# Substitutions in a minibinder against GrdX

The surface that this binder covers on GrdX, a protein from Bacillota, consists of one helix and the loops beside it. The helix presents hydrophobic side chains next to acidic ones, while the loops contribute lysines, serines, a glutamate and a tryptophan.

Target sequence: MKELIVTNNPLVNEKFNAVMDVEYREVDFLGILEVMRDRIHSGHKLLTHPLSSSLKPNETPYKSAILSAKSFGSVDFESLSIIESSIESTKKFQRDKKTPNWSPNCLEDFQVIDSSVIEQAVDMKKHM

Starting binder, 80 residues: SPERVAELRARYDRLTERARAALSEEEFEDLEAQAFYVGRRRFEIEAGVKFEDMTDEDFERFLEPFVNLYEDMVEAFINQ

This is the structural model for those sequences.
């Protein structure tokens, strides 16, 4: 039984699909937060925070999160509060500034940074 | 190589002049903060070294990819 990764990042899907449960969706930043919210409503808990304080949700197109493998049979309020706040913040940033038309190299950099957050989180769990 | 570092710093300065001419101060500060964050994180991931532990040799290896990234980001901000 492995934790669930929810991601729109193709690099995360490629690196983790064989070893974890990965829900990969080809959707934008707001869309993947909404997929995470659906899983929280199904009783899964957030194990990572969906927004980085250093990358703005209107600038990076990619986001991944780890959710609990187990559904707890009810909605985790803390997870729901975090994801709703993240969605609202994303809508505000995207309304204020559109995402730049990034070069392929920039897109790769954003993918690598998002993947590294997940990789670190997976490594920490191995040591627990 | 001091000559290589000086060349890259001059290139960075010219890119900064371009960005400041085309962007508001708030837009430029946002661009610069994002470029440094992405550049630093990308180097740390590839080199396996924390930013605070960089040697002078690490800095030279960081600088060229960073200036290339900065150019791409300047272009993206100016053309949006």
């Amino acid at each position: 039984m492995k934790e669930l990764i929810v991601t729109n990042n193709p690099l995360v899907n490629e690196k983790f699909n064989a070893v974890m449960d990965v829900e990969y969706r080809e959707v934008d930043f707001l869309g993947i937060l909404e997929v995470m919210r659906d899983r929280i409503h199904s009783g899964h808990k957030l194990l990572t925070h969906p927004l980085s304080s250093s990358l703005k949700p209107n600038e990076t197109p990619y986001k991944s999160a780890i959710l609990s493998a187990k559904s707890f049979g009810s909605v985790d309020f803390e997870s729901l509060s975090i994801i709703e706040s993240s969605i609202e913040s994303t809508k505000k940033f995207q309304r204020d500034k559109k995402t730049p038309n990034w070069s392929p190299n920039c897109l790769e950099d954003f993918q690598v940074i998002d993947s590294s957050v997940i990789e670190q989180a997976v490594d920490m769990k191995k040591h627990m | 190589s001091p000559e290589r570092v000086a060349e890259l710093r001059a290139r960075y300065d010219r890119l900064t002049e371009r960005a400041r001419a085309a962007l508001s101060e708030e837009e430029f500060e946002d661009l610069e903060a994002q470029a440094f964050y992405v550049g630093r994180r990308r180097f740390e991931i590839e080199a396996g070294v924390k930013f605070e532990d960089m040697t002078d040799e690490d800095f030279e290896r960081f600088l060229e990819p960073f200036v290339n990234l900065y150019e791409d980001m300047v272009e993206a901000f100016i053309n949006q």

All structures and binding effects described here were predicted by computer rather than measured.

The starting design met the target with its second and third helices. In each trial, a script made a substitution in the best design so far, and the variant was compared with that design.

## Trial 1: Q34R

Binder Q34, in helix 2, lay against target E59 and hydrogen-bonded to it. Compared with the starting design, Q34R was predicted to bind worse. The arginine stayed against E59 and formed a salt bridge, but that pairing may not have repaid the cost of taking a long, charged side chain partly out of water. Q34 was kept.

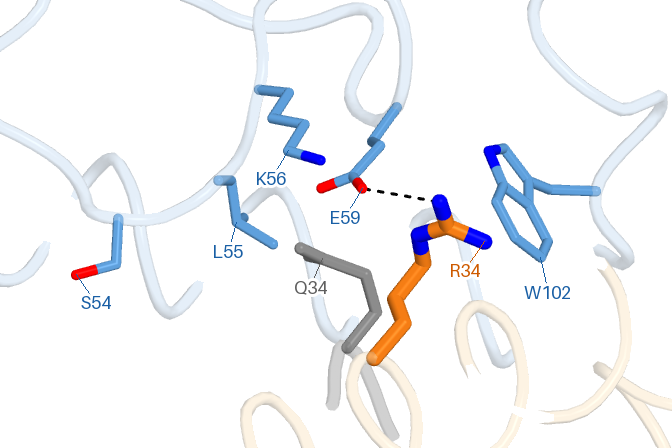
Q34R, with the old side chain in gray, the new one in orange, and target S54, L55, K56, E59 and W102 in blue. Each close-up shows one of several predicted models, with close polar atoms joined by dashes; the text goes by what most predictions agree on, which may be fewer bonds.

## Trial 2: L69N

Binder L69, in helix 3, only grazed target C106 and D109. When L69N was evaluated for binding, the prediction was strongly unfavorable. The variant could not be placed reliably on the target, and L69 stayed. Such light contacts do not explain so large a loss; perhaps leucine supported the binder's own packing in a way that asparagine, polar and a poor helix former, could not.

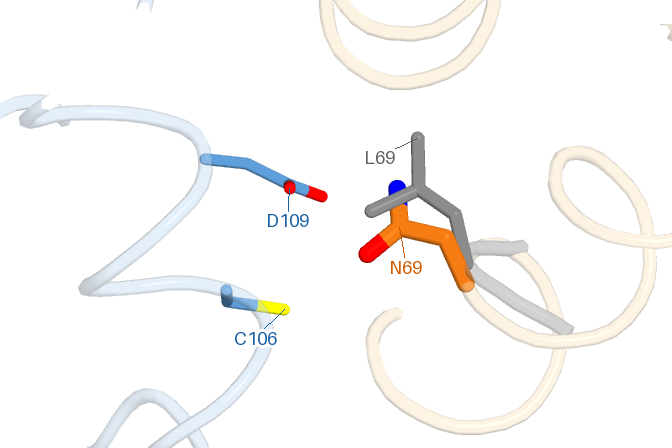
L69N laid onto the earlier design's pose, near target C106 and D109.

## Trial 3: D72E

Binder D72, in helix 3, rested against target S103 and hydrogen-bonded to it. With D72E, predicted binding deteriorated, so D72 was retained. The glutamate kept the hydrogen bond, added one to the S103 backbone and reached target W102 and C106. Elsewhere, binder A76, F77 and Q80 picked up target P100, E59 and K97, respectively, while binder I45 lost target I113. The longer side chain may have shifted the binder, buying new contacts at the expense of a more useful hydrophobic one.

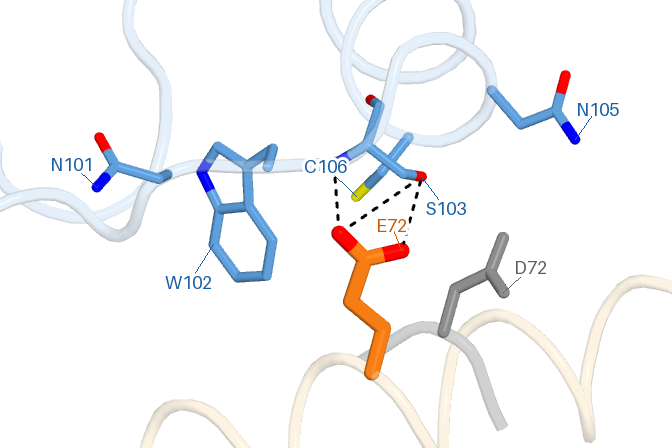
D72E beside target N101, W102, S103, N105 and C106.

## Trial 4: E27D

Binder E27, in helix 2, had no lasting contact with the target. Against the best design so far, E27D was predicted to give a better binder, and it was carried forward. The aspartate formed a salt bridge with target K97. Since the charge was unchanged, the gain in this design probably came from a shorter side chain holding its carboxylate more steadily near the lysine.

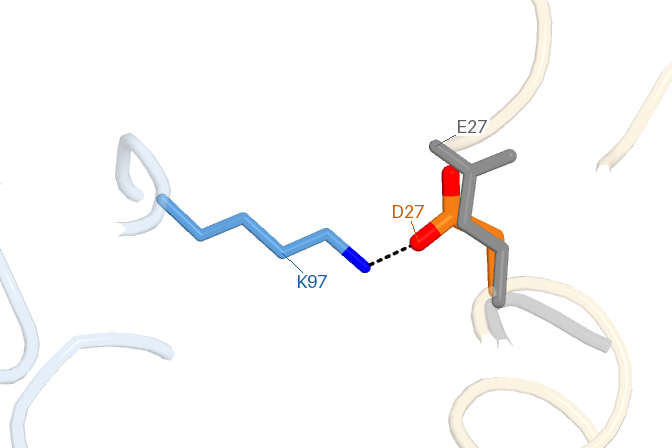
E27D beside target K97.

## Trial 5: R42H

Binder R42, in helix 2, formed salt bridges with target E108 and D109 and leaned on D109 and V112. As I read the prediction, R42H was a large loss for binding. No dependable bound arrangement emerged, and R42 stayed. Histidine is shorter and mostly uncharged at neutral pH, so it probably could replace neither arginine's reach nor its attraction to this acidic patch.

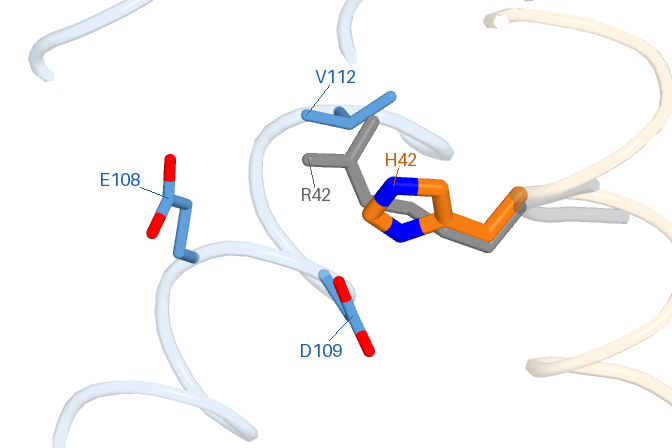
R42H with target E108, D109 and V112.

## Trial 6: D72L

This substitution put leucine in place of the binder aspartate that hydrogen-bonded to target S103. Once D72L was introduced, the modelled interaction weakened sharply. The binder's placement became uncertain, and the variant was dropped. Leucine's side chain cannot form hydrogen bonds, which suggests that this version of the binder relied on its polar link to S103.

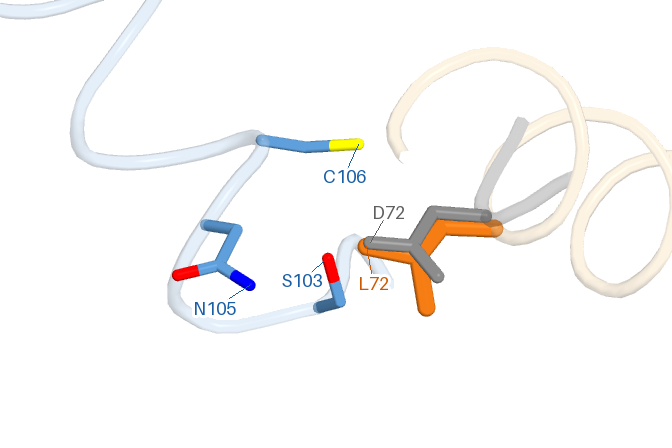
D72L laid onto the earlier design's pose, near target S103, N105 and C106.

## Trial 7: D72H

Histidine next replaced binder D72, the partner of target S103. Relative to the best design so far, D72H was computed to bind far worse. It too lacked a trustworthy position on the target, so D72 remained. Histidine can form hydrogen bonds, but its ring presumably could not reproduce the geometry of a small carboxylate here.

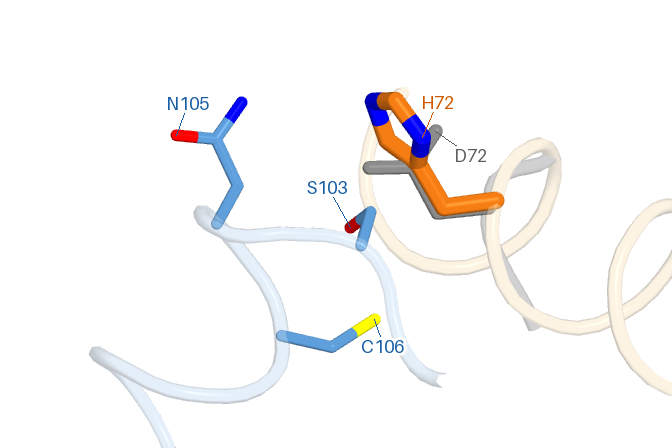
D72H laid onto the earlier design's pose, near target S103, N105 and C106.

## Trial 8: Q34L

In the design carrying E27D, binder Q34 lay against target E59 and W102. Q34L was assessed for its effect on binding, and the prediction was strongly favorable. It was carried forward, making E27D+Q34L the best design so far.

Leucine kept both neighbors and also reached target F110. Binder E26 gained a salt bridge with target K97, and binder M73 met target C106. Binder D30 was no longer close to the like-charged target E59, although binder V38 lost touch with F110. The aromatic rings of W102 and F110 probably suited a compact hydrophobic side chain better than a polar or charged one, which would also account for the arginine result.

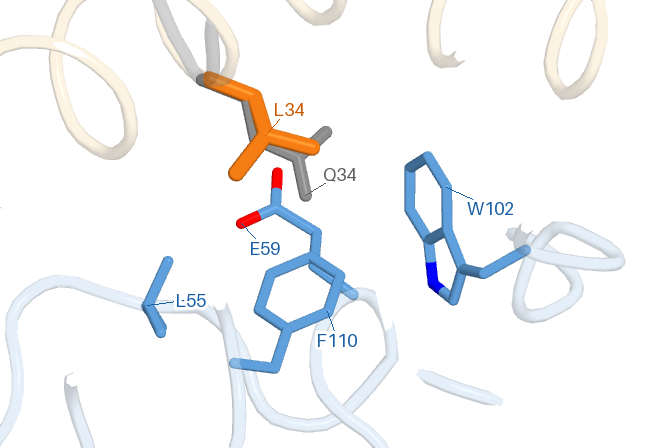
Q34L among target L55, E59, W102 and F110.

## Trial 9: D27E

D27E restored the original glutamate where binder D27 had paired with target K97. Predicted binding held about steady, and D27 was kept. The glutamate made no persistent target contact, yet undoing an earlier gain cost little. With L34 present and binder E26 also engaging K97, this salt bridge may have become redundant.

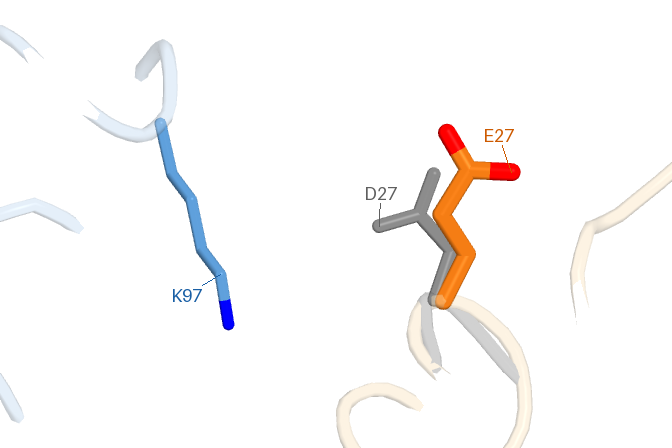
D27E beside target K97.

## Trial 10: V38I

Binder V38, in helix 2, sat against target D109 and I113. Set against the best design so far, V38I was predicted to make a poorer binder, so V38 stayed. Isoleucine kept those contacts and added target F110, and binder Q80 reached target P100, but binder M73 lost target C106. The extra bulk may have crowded an already filled space and nudged helix 3.

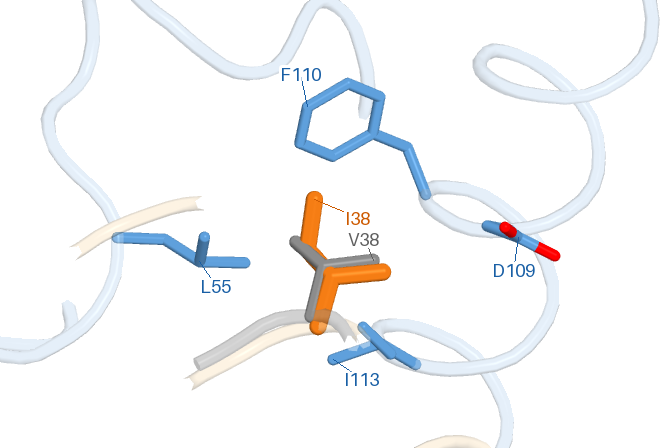
V38I among target L55, D109, F110 and I113.

## Trial 11: Y37T

Binder Y37, in helix 2, covered target S54 and L55. To my reading, the prediction made Y37T a non-event for binding, and Y37 was retained. Threonine only brushed those residues, while binder V38 and M73 both gained contact with target F110. That packing may have offset the loss of the ring.

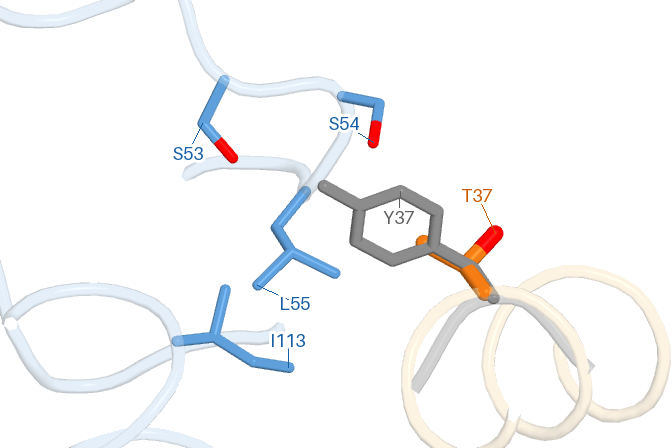
Y37T with target S53, S54, L55 and I113.

## Trial 12: D27M

Methionine replaced binder D27, a salt-bridge partner of target K97. With D27M in place, the modelled interaction persisted at about the same strength, and D27 stayed. Methionine found no stable partner, while binder Q80 touched target P100. Neighboring binder acids E26 and D30 probably sufficed for K97.

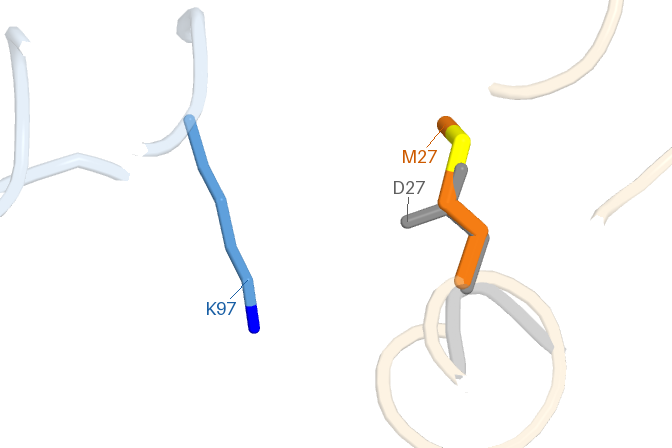
D27M beside target K97.

## Trial 13: D72L

D72L was now made in the design containing L34, where binder D72 still hydrogen-bonded to target S103. The variant and the best design so far came out roughly equivalent in predicted binding, and D72 was kept. Leucine gave up S103 and settled against target C106.

The same substitution had caused a large predicted loss in trial 6, and the two backgrounds differed only by Q34L. Better hydrophobic anchoring may have made the hydrogen bond dispensable. The effect of a substitution can depend heavily on the sequence around it.

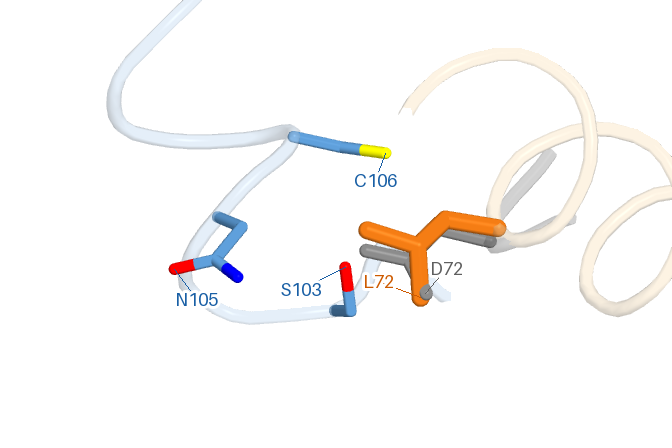
D72L with target S103, N105 and C106.

## Trial 14: E26D

Binder E26, in helix 2, lay along target K97 and formed a salt bridge with it. On evaluation, the predicted effect of E26D on binding was neutral, and E26 stayed. The shorter aspartate scarcely reached K97, but binder D27 and D30 probably supplied enough negative charge.

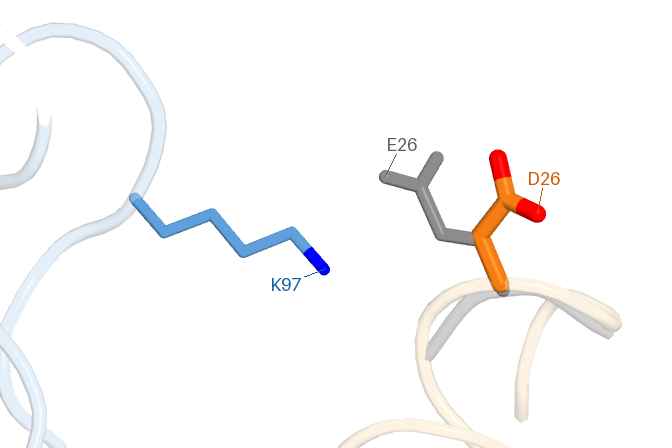
E26D beside target K97.

## Trial 15: E26Y

E26Y put an aromatic ring where the binder's glutamate had paired with target K97. Computed binding stayed about level, and the substitution was not adopted. Tyrosine made no consistent target contact, suggesting that this spot offered a ring little to rest on.

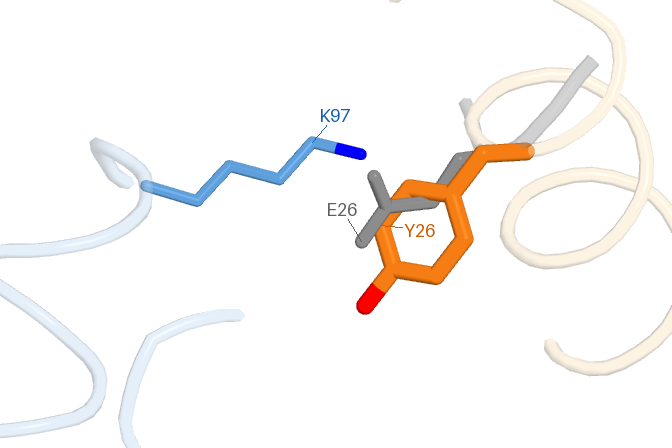
E26Y beside target K97.

## Trial 16: E26Q

E26Q removed the charge with which binder E26 engaged target K97, while nearly preserving its shape. Against the best design so far, it was predicted to leave binding essentially unchanged, so E26 remained. Glutamine did not hold on to the target. This fairly direct test of charge implies that the salt bridge added little.

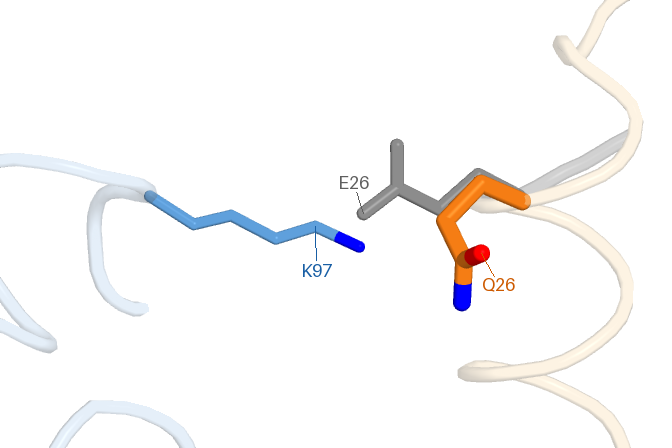
E26Q beside target K97.

## Trial 17: E26N

E26N both shortened and neutralized the binder side chain lying along target K97. I take the prediction to show no real effect on binding, and E26 was again kept. Asparagine made only glancing contact with K97. As with the other variants here, the remaining acids probably compensated.

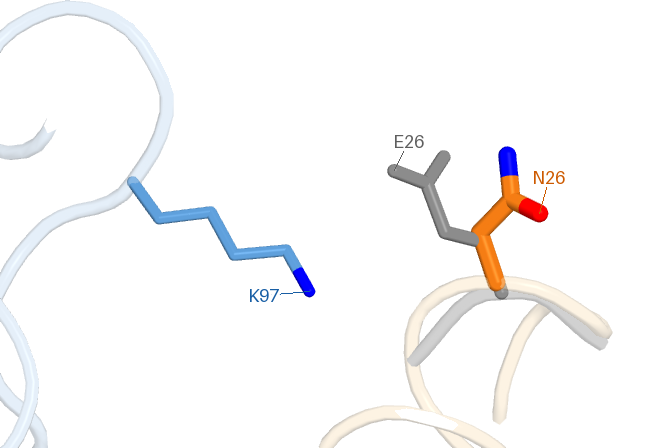
E26N beside target K97.

## Trial 18: I45E

Binder I45, in helix 2, nestled against V112, I113 and S116 on the target helix. After I45E was introduced, the predicted interaction weakened, so I45 was retained. Glutamate kept only the S116 contact. A carboxylate was probably a poor match for the nonpolar surface of V112 and I113.

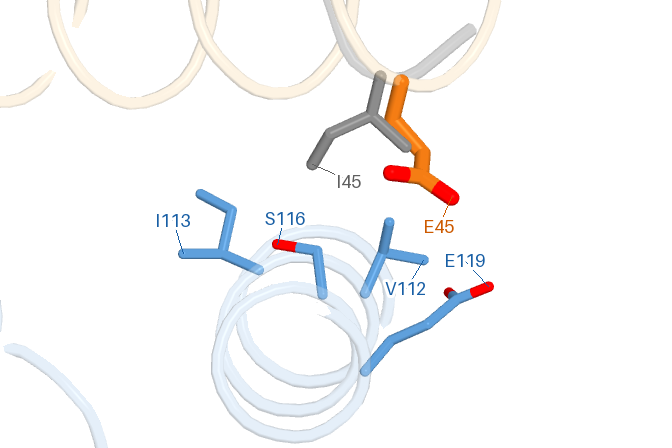
I45E with target V112, I113, S116 and E119.

## The final design: E27D+Q34L

The best design overall carried E27D+Q34L and was predicted to bind far better than the start, with a confidently modelled interface.

Final sequence: SPERVAELRARYDRLTERARAALSEEDFEDLEALAFYVGRRRFEIEAGVKFEDMTDEDFERFLEPFVNLYEDMVEAFINQ

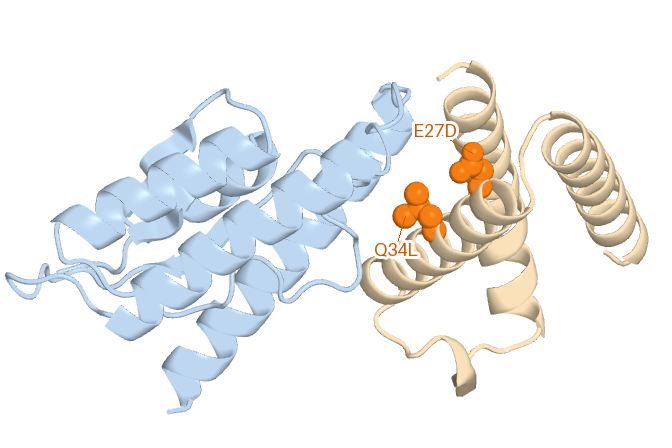
The whole final complex, with the target in pale blue, the binder in pale orange and the E27D+Q34L side chains as orange spheres.

## What GrdX wants from a binder

The predictions favored a hydrophobic center of well-fitted side chains: leucine at binder position 34 against target W102 and F110, valine at 38 against I113, and isoleucine at 45 against V112 and I113. Binder M73, A76 and F77 also covered target W102, though they were never varied.

Around that center, they favored arginine at binder position 42 facing target D109, and acidic side chains facing target K56 and K97. Binder D30 paired with those lysines but was not tested. Once L34 was present, binder E26, D27, Y37 and D72 could each be replaced singly with little predicted cost, although aspartate remained the safest choice at 72.

The predictions argued against arginine at binder position 34, glutamate at 45, extra bulk at 38, histidine at 42 and asparagine in place of L69. They also gave no reason to pursue added contacts for their own sake, since D72E and V38I both gained contacts yet were expected to bind worse.